The target is a bacterial protein containing a HEPN domain, a small helical fold; the chain shown may be one domain of a longer protein. Its sequence is: MLAQYRINQAYEALQEAELLFNNMMNPRSVINRLYYAMFYSVLALLVYEQYGSSKHKGVISYFNKRFIKEGIFPEKTAKVINKAFEMRIRGDYEEYSELTREEVQPFIEGAKDFVHTIEEHLKKFQLV

The binder is a minibinder of 64 residues, small enough that a few side chains carry much of the contact. The starting design is: MTVKEFFRRLFKGMTGDEIVDVTRDKLGMTNKDIRESLENPDYREAVKENDGWESFEERMDSLD

Folding the sequences together gives this model.
């Protein structure tokens, strides 16, 4: 139930990101929704772990250690969420690199692949 | 669903200052991004449909 709810949040955020992108909305809003899509899917994954924080850095660090370094998911999976996290944080500090549509566009498919990879893992082990 | 419907749902029941805060939190927009987004009619009209335009502008000004 909770894990499925988090997967549903992830897909909703993906749909929102595509809607924002297709309507020429600010690229920062697109990458933010894509990041949250991936983050929500990681939260679904962590429902079954002995890990109790939802702080962004902690969640991503735990995911990298538990699921990437242990070989459950390939390293390319980690790259997309880590880069999206960096792009989201960097924008908070001003000066800013202005994010462009060209920089964000590849993350649309990357985030879809990420969420799908996690959902398939959860389905494989009958956790969703 | 249209982008105008997306913003309407996101802002439903909010005051203008709450709209600024949710736009910053959920969409990661800076103050500059929000001011530029007001040029988009879907965003602008969704903001204006709430009875809080004065508090929206006051919140934006306070964030400079």
């Amino acid at each position: 139930m909770l894990a499925q709810y988090r997967i549903n949040q992830a897909y909703e955020a993906l749909q929102e990101a595509e809607l924002l992108f297709n309507n020429m909305m600010n690229p920062r809003s697109v990458i933010n929704r894509l990041y949250y899509a991936m983050f929500y899917s990681v939260l679904a994954l962590l429902v079954y772990e002995q890990y109790g924080s939802s702080k962004h850095k902690g969640v991503i660090s735990y995911f990298n250690k538990r699921f990437i370094k242990e070989g459950i998911f390939p390293e390319k999976t980690a790259k997309v969420i880590n880069k999206a996290f960096e792009m989201r944080i960097r924008g908070d500090y001003e000066e800013y690199s202005e994010l462009t549509r060209e920089e964000v566009q590849p993350f649309i498919e990357g985030a879809k692949d990420f969420v799908h990879t996690i959902e398939e893992h959860l389905k494989k082990f009958q956790l969703v | 669903m249209t982008v105008k419907e997306f913003f309407r749902r996101l802002f439903k029941g909010m005051t203008g200052d709450e709209i600024v805060d949710v736009t910053r939190d959920k969409l990661g927009m800076t103050n500059k991004d929000i001011r530029e987004s007001l040029e988009n009619p879907d965003y602008r009209e969704a903001v204006k449909e709430n009875d809080g335009w004065e508090s929206f502008e006051e919140r934006m000004d306070s964030l400079d």

The site combines helical and loop residues. Target Leu19, Leu20 and Met25 offer nonpolar surface; Asn23, Asn26, Ser29 and Asn32 are polar; Arg28 and Arg33 are positively charged, while Glu16, Glu94 and Glu98 are negatively charged. The binder meets this surface with three helices and the loops that follow them. Every structure described here, and every judgement of better or worse, is inferred by computation from modelled complexes; nothing has been measured in the laboratory.

The first candidate changes a loop residue after the binder's second helix, Met29Glu. Introduced into this binder, Met29Glu is predicted to be a large setback for binding. In the parent, which is here the starting design, Met29 makes only slight contact with target Asn26, Arg28 and Ser29. With Glu29 the model no longer settles on a reliable placement. So little contact was at stake that the contacts do not explain the size of the loss. The parent stays.

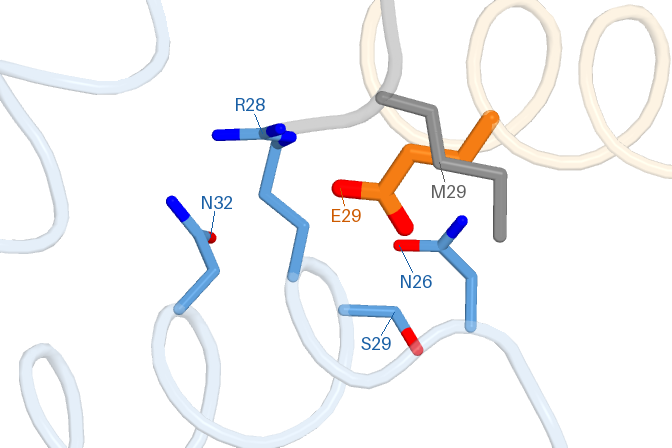
Met29Glu, laid onto the parent's pose, with the old side chain in gray, the new one in orange and target residues Asn26, Arg28, Ser29 and Asn32 in blue. In every panel, a dashed line is a polar contact in that particular model; the discussion ignores those that don't recur across predictions.

The next candidate combines Leu27Phe in helix 2, Ser37Thr in helix 3 and Asn40Asp in the loop beyond it. If these three are made together, binding to the target is likely to be comparable. Leu27 rests on target Ser29; Phe27 reaches Leu20, Ser29 and Arg33. Thr37 keeps the light touch of Ser37 on Met25 and Asn26, and Asp40 still lies against Met25. Binder Lys26 also gains a salt bridge with Glu16. Why the wider contact brings no predicted benefit is not evident, and the parent is kept.

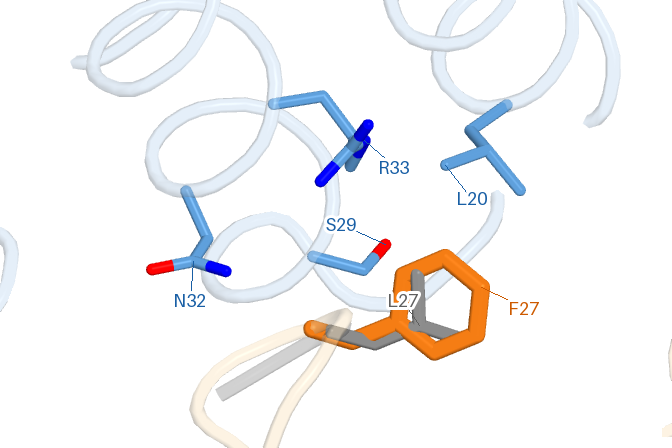
Leu27Phe beside target residues Leu20, Ser29, Asn32 and Arg33.

Asn40Leu is tried next, alone, in the same C-terminal loop. Its consequence for complex formation with the target is predicted to be a loss. Asn40 lies against target Met25, whereas the position of Leu40 cannot be modelled with confidence. Leucine is nonpolar, as Met25 is, so polarity alone does not account for the result. The parent is unchanged.

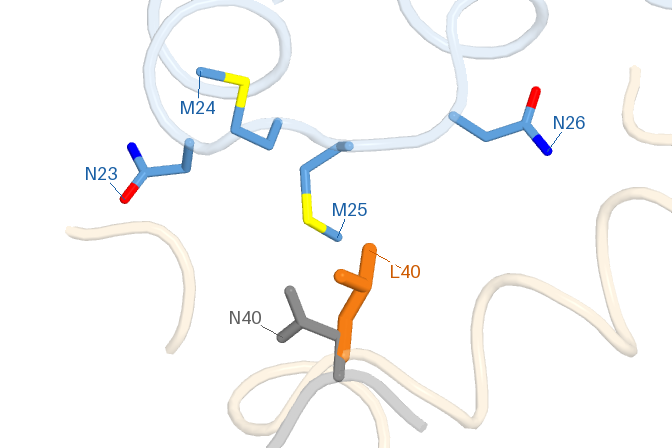
Asn40Leu beside target residues Asn23, Met24, Met25 and Asn26.

Val3Leu changes a residue in helix 1. Val3Leu is predicted to be a gain for binding. Val3 touches target Leu19, Asn23 and Met25; Leu3 holds on to Asn23 and Met25, though its contact with Leu19 is no longer close. Elsewhere, the backbone of Lys26 gains a hydrogen bond to Asn32, and Thr30 comes to rest on Arg28. The larger nonpolar side chain may simply suit the surface around Met25 better. Leu3 is carried forward, and this design becomes the parent.

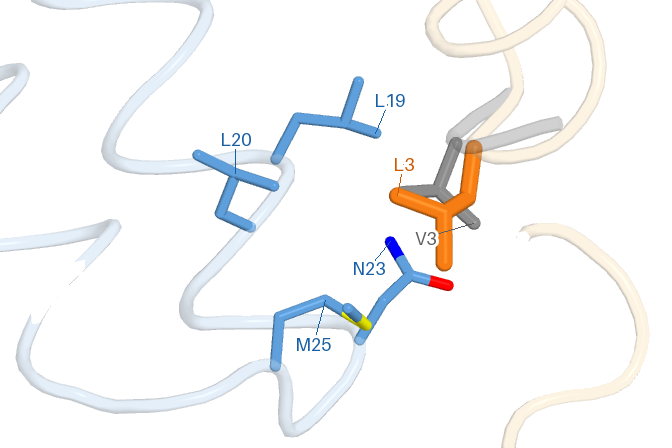
Val3Leu beside target residues Leu19, Leu20, Asn23 and Met25.

Phe7Trp enlarges an aromatic residue in the same helix. Introduced into this binder, Phe7Trp is predicted to be a setback for binding. Phe7 lies on target Met25; Trp7 covers Met25 and Leu20 as well. Yet the backbone hydrogen bond from Lys26 to Asn32 disappears, so the bulkier ring may be accommodated at the expense of contacts elsewhere. The parent stays.

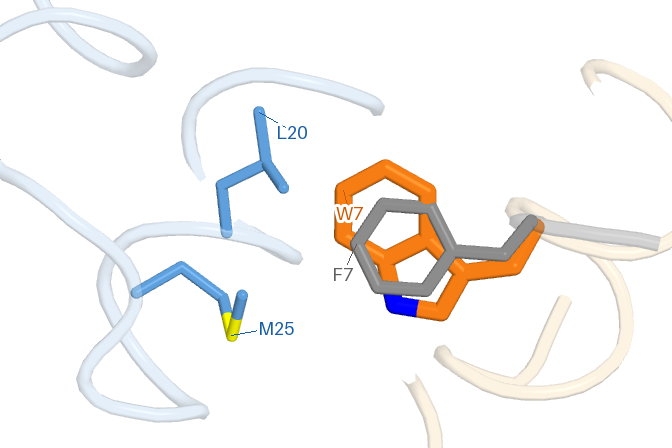
Phe7Trp beside target residues Leu20 and Met25.

The next candidate carries Leu3His in helix 1, Gly28Lys in the loop after helix 2 and Glu36Tyr in helix 3. If all three are made, binding to the target is likely to be much poorer. Leu3 had rested on target Asn23 and Met25, Gly28 lay near Arg28 and Asn32, and Glu36 came close to Asn26. None of the new residues has a dependable modelled position. Histidine is more polar than leucine and may suit Met25 less well, but the trial cannot apportion the loss. The parent is retained.

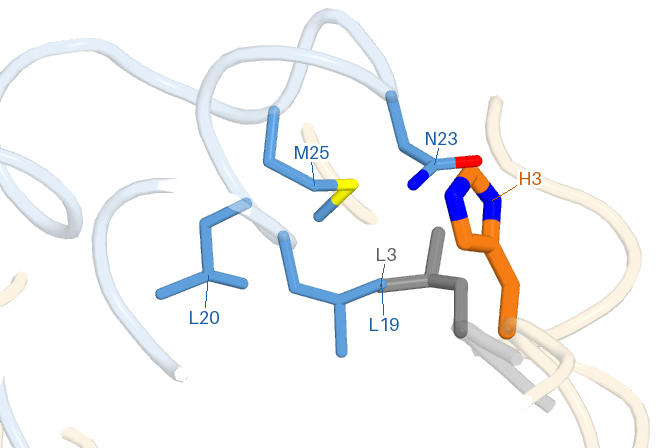
Leu3His, laid onto the parent's pose, beside target residues Leu19, Leu20, Asn23 and Met25.

Met1Phe at the N-terminus, Asp25Asn in helix 2 and Lys26Leu beside it come next as a set. Their joint consequence for complex formation with the target is predicted to be a loss. Phe1 gains a firm contact with target Leu19, but Asn25 no longer touches Asn32 steadily. Lys26 had formed backbone hydrogen bonds to Asn32 and Arg33 and lain along Arg33 despite the like charge; Leu26 only grazes both. Thr30 also leaves Arg28. The lost contacts around position 26 may contribute, though no single replacement can be blamed. The parent remains.

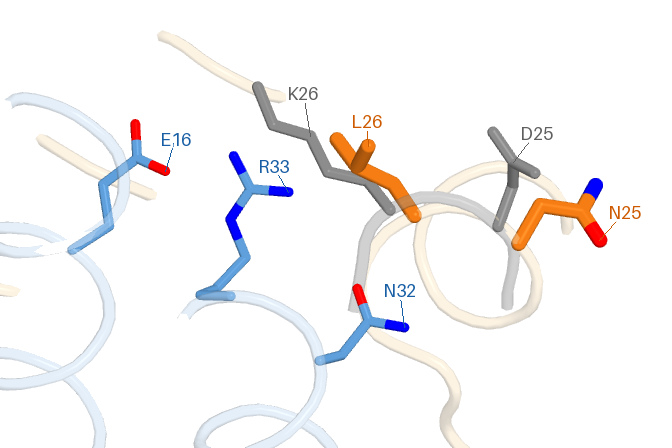
Lys26Leu and Asp25Asn beside target residues Glu16, Asn32 and Arg33.

Phe7Leu returns to helix 1 with a smaller nonpolar side chain. Phe7Leu is predicted to be binding-neutral. Leu7 loses the steady contact that Phe7 had with target Met25, while the side chain of Asn40 gains a hydrogen bond to the backbone of Asn23. That new bond may offset the lost contact. With no predicted advantage, the parent is kept.

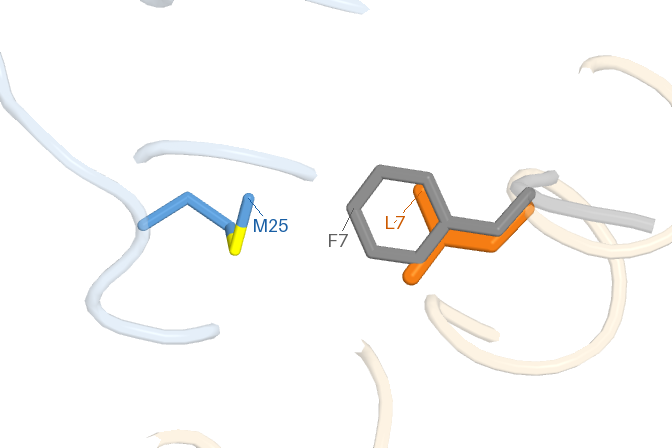
Phe7Leu beside target residue Met25.

Met1Pro, Phe7Tyr and Leu27Ala are then made together. Introduced into this binder, the trio is predicted to be a large setback for binding. In the parent, Met1 skims target Leu19, Phe7 covers Met25 and Leu27 lies on Arg33. All three new residues lack a trustworthy placement. Alanine's small side chain offers less contact than leucine's, which may matter at position 27, but the three effects cannot be separated. The parent stays.

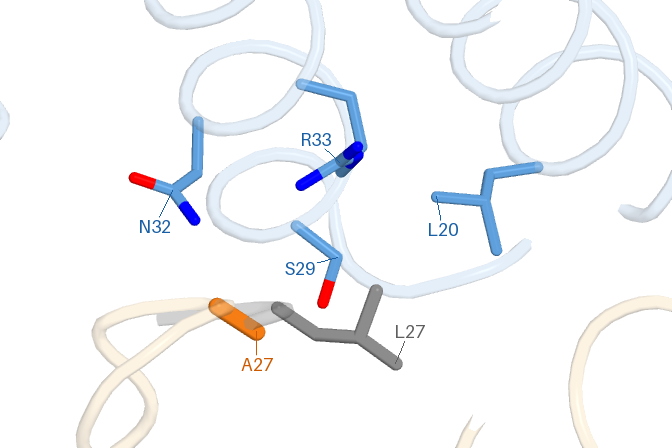
Leu27Ala beside target residues Leu20, Ser29, Asn32 and Arg33.

Leu27Phe now appears alone, in a parent that already has Leu3. If Leu27Phe is made, binding to the target is likely to be better. Leu27 touches target Arg33; Phe27 spans Leu20, Ser29 and Arg33, and Lys26 gains a salt bridge with Glu16. There are costs, as Phe6 leaves Leu20 and Thr30 leaves Arg28. The larger aromatic side chain probably repays them through its broader contact. Phe27 is carried forward in the new parent.

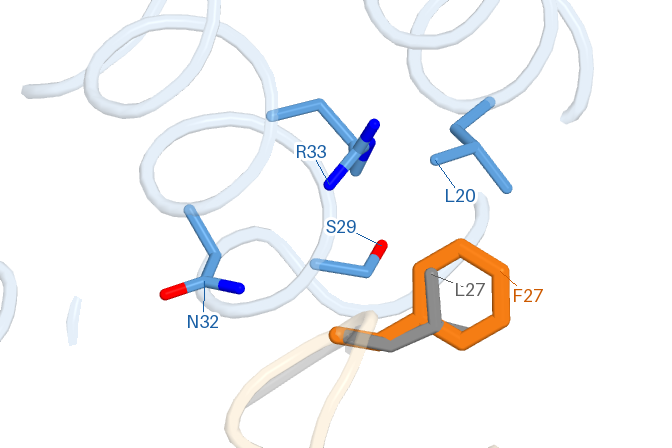
Leu27Phe beside target residues Leu20, Ser29, Asn32 and Arg33.

Phe6Leu in helix 1, Met29Gln in the loop after helix 2 and Asn40Asp in the C-terminal loop form the next candidate. Their joint consequence for complex formation with the target is predicted to be a large loss. Phe6 had covered target Glu16 and Leu19, Met29 had lightly touched Met25, Asn26 and Ser29, and Asn40 had rested on Met25. The model places none of the replacements securely. Leucine is smaller than phenylalanine and may cover less at position 6, but the share of each change is unknown. The parent is unchanged.

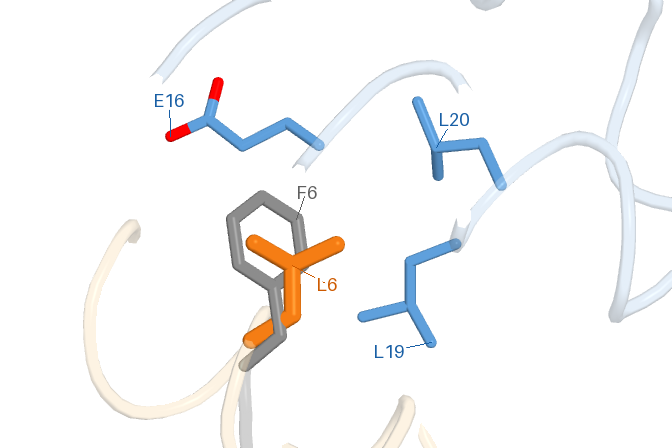
Phe6Leu beside target residues Glu16, Leu19 and Leu20.

Leu3Gly removes the side chain at position 3. Leu3Gly is predicted to be a large loss for binding. Leu3 touches target Leu19, Asn23 and Met25; Gly3 keeps only a backbone hydrogen bond to Asn23. Met1 moves onto Leu19 and Phe6 onto Leu20, but these contacts evidently do not compensate in the prediction. The missing nonpolar side chain is the likely reason. The parent stays.

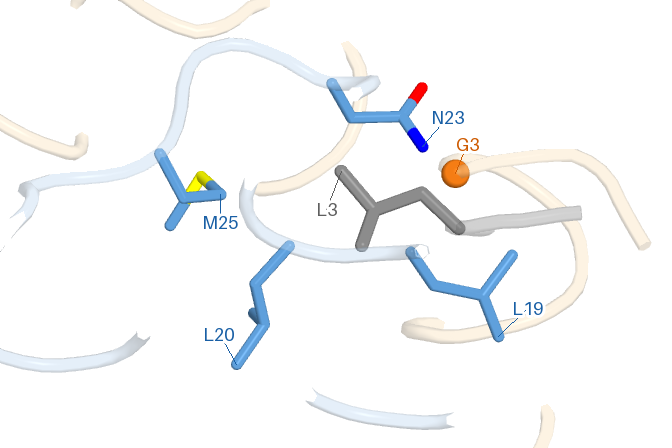
Leu3Gly beside target residues Leu19, Leu20, Asn23 and Met25.

Leu3Ala and Phe7Leu in helix 1 are next combined with Asp33Ile in helix 3. Introduced into this binder, the set is predicted to be a large setback for binding. Besides the contacts of Leu3 and Phe7, the parent has Asp33 hydrogen-bonded to target Asn26 and in a salt bridge with Arg28. No new side chain is confidently positioned. Isoleucine has no charge with which to pair Arg28, a plausible part of the loss, though not an isolated one. The parent is retained.

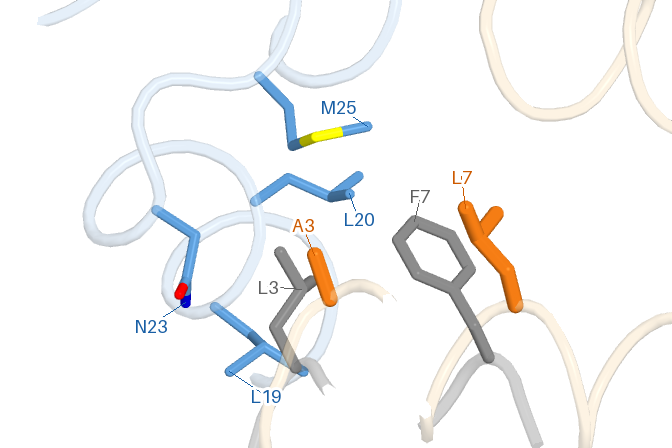
Leu3Ala and Phe7Leu beside target residues Leu19, Leu20, Asn23 and Met25.

Leu3Gln keeps some length at position 3 but makes it polar. If Leu3Gln is made, binding to the target is likely to be much poorer. Gln3 stays against target Asn23 but gives up Leu19 and Met25. Phe6 shifts from Glu16 towards Leu20 and Asn23, Met29 settles on Ser29, and Asn40 leaves Met25. A polar side chain is probably a poor match for the nonpolar residues that Leu3 covers. The parent stays.

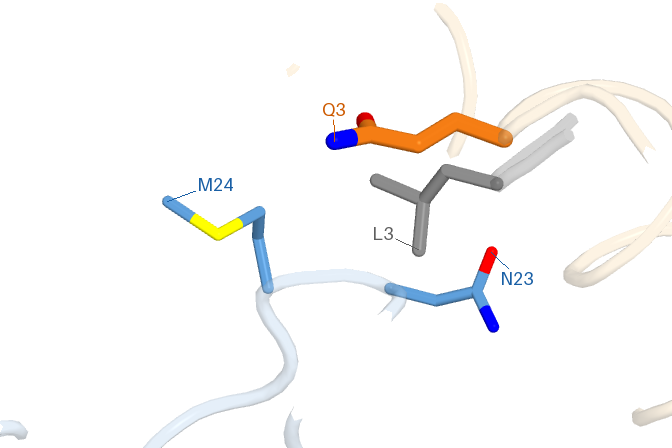
Leu3Gln, with the old binder laid onto the new pose, beside target residues Asn23 and Met24.

Phe6Tyr, Met29Glu and Glu36Arg enter together, in helix 1, the loop after helix 2 and helix 3. Their joint consequence for complex formation with the target is predicted to be a gain. Tyr6 keeps Phe6's contacts with target Glu16 and Leu19 and adds a hydrogen bond to Glu16. Glu29 hydrogen-bonds to Asn26 and Ser29. Glu36 had faced the like charge of Glu98; Arg36 forms a salt bridge with it and a hydrogen bond to Asn26. Replacing repulsion with attraction there may help, but the credit belongs to the set. All three are carried forward in the new parent.

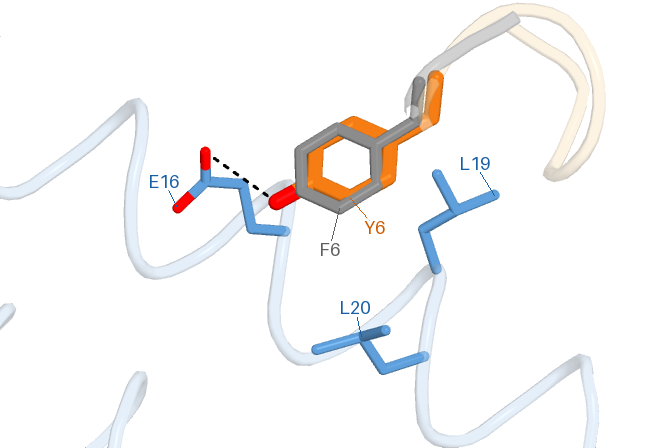
Phe6Tyr beside target residues Glu16, Leu19 and Leu20.

Ser37Asp adds a negative charge in helix 3. Ser37Asp is predicted to be a loss for binding. Ser37 hydrogen-bonds to target Asn26, whereas Asp37 lies against Met25 instead. Glu29 loses its hydrogen bond to Asn26, and Asp33 exchanges a backbone hydrogen bond to Asn26 for one from its side chain. A charged group beside nonpolar Met25 is a likely mismatch. The parent stays.

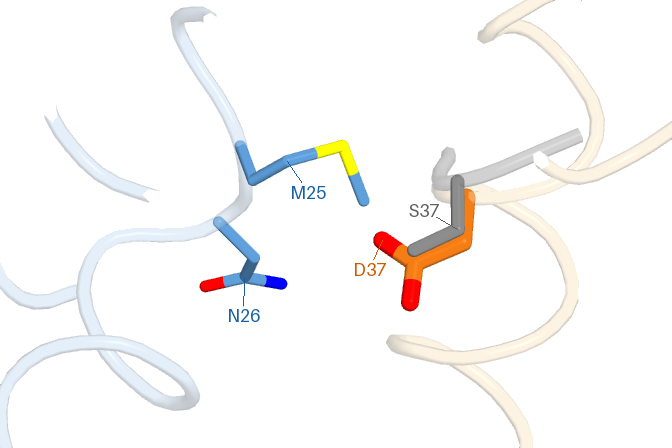
Ser37Asp beside target residues Met25 and Asn26.

Lys26Pro alters the middle of the helix 2 contact. Introduced into this binder, Lys26Pro is predicted to be a large setback for binding. Lys26 forms a salt bridge with target Glu16, backbone hydrogen bonds to Asn32 and Arg33, and further contact with Arg33. Pro26 has no reliable modelled position. Proline carries no charge to pair with Glu16, which probably accounts for part of the loss. The parent stands.

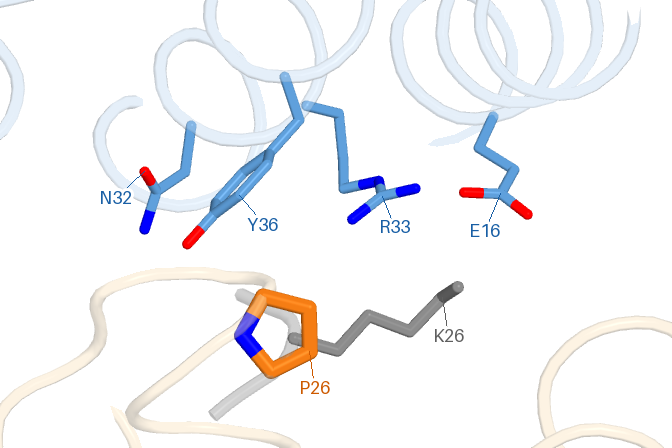
Lys26Pro beside target residues Glu16, Asn32, Arg33 and Tyr36.

The overall best is therefore the design carrying Val3Leu, Phe6Tyr, Leu27Phe, Met29Glu and Glu36Arg, predicted to bind far better than the starting design: MTLKEYFRRLFKGMTGDEIVDVTRDKFGETNKDIRRSLENPDYREAVKENDGWESFEERMDSLD

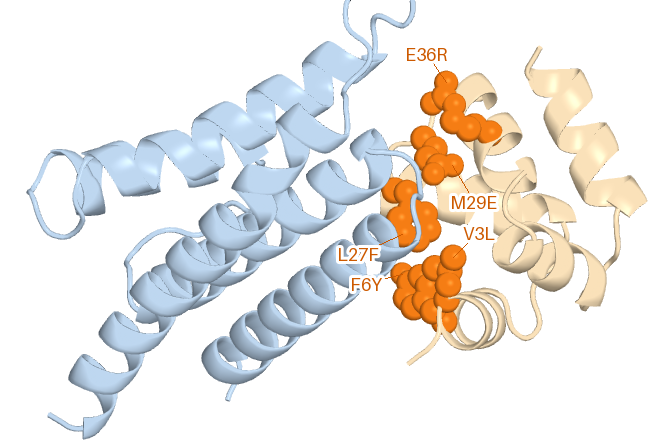
The whole final complex, target in pale blue and binder in pale orange, with the side chains that differ from the starting design as orange spheres.

For this target, the predictions favor a nonpolar side chain of leucine's size at binder position 3, over target Leu19, Asn23 and Met25. Valine is weaker there, glycine and glutamine are strongly disfavored, and alanine and histidine appear only in failing combinations. Position 27 favors phenylalanine, which spans Leu20, Ser29 and Arg33, although its benefit did not show in the earlier combination. At position 7, phenylalanine and leucine are predicted to be comparable, and tryptophan is worse.

Polar contacts surround this core. Lysine at position 26 suits Glu16, and proline should be avoided there. Asp33 and Lys32 pair with Arg28 and Glu98, though neither has been tested alone. Tyr6, Glu29 and Arg36 are favored as a set; Glu29 by itself was strongly unfavorable in the starting design, so its value may depend on its surroundings. Near Asn26 and Met25, the predictions favor serine over aspartate at position 37 and asparagine over leucine at position 40. The broad lesson is to cover the leucines and Met25 with well-sized nonpolar groups, to match charges around them, and to avoid polar or missing side chains at position 3.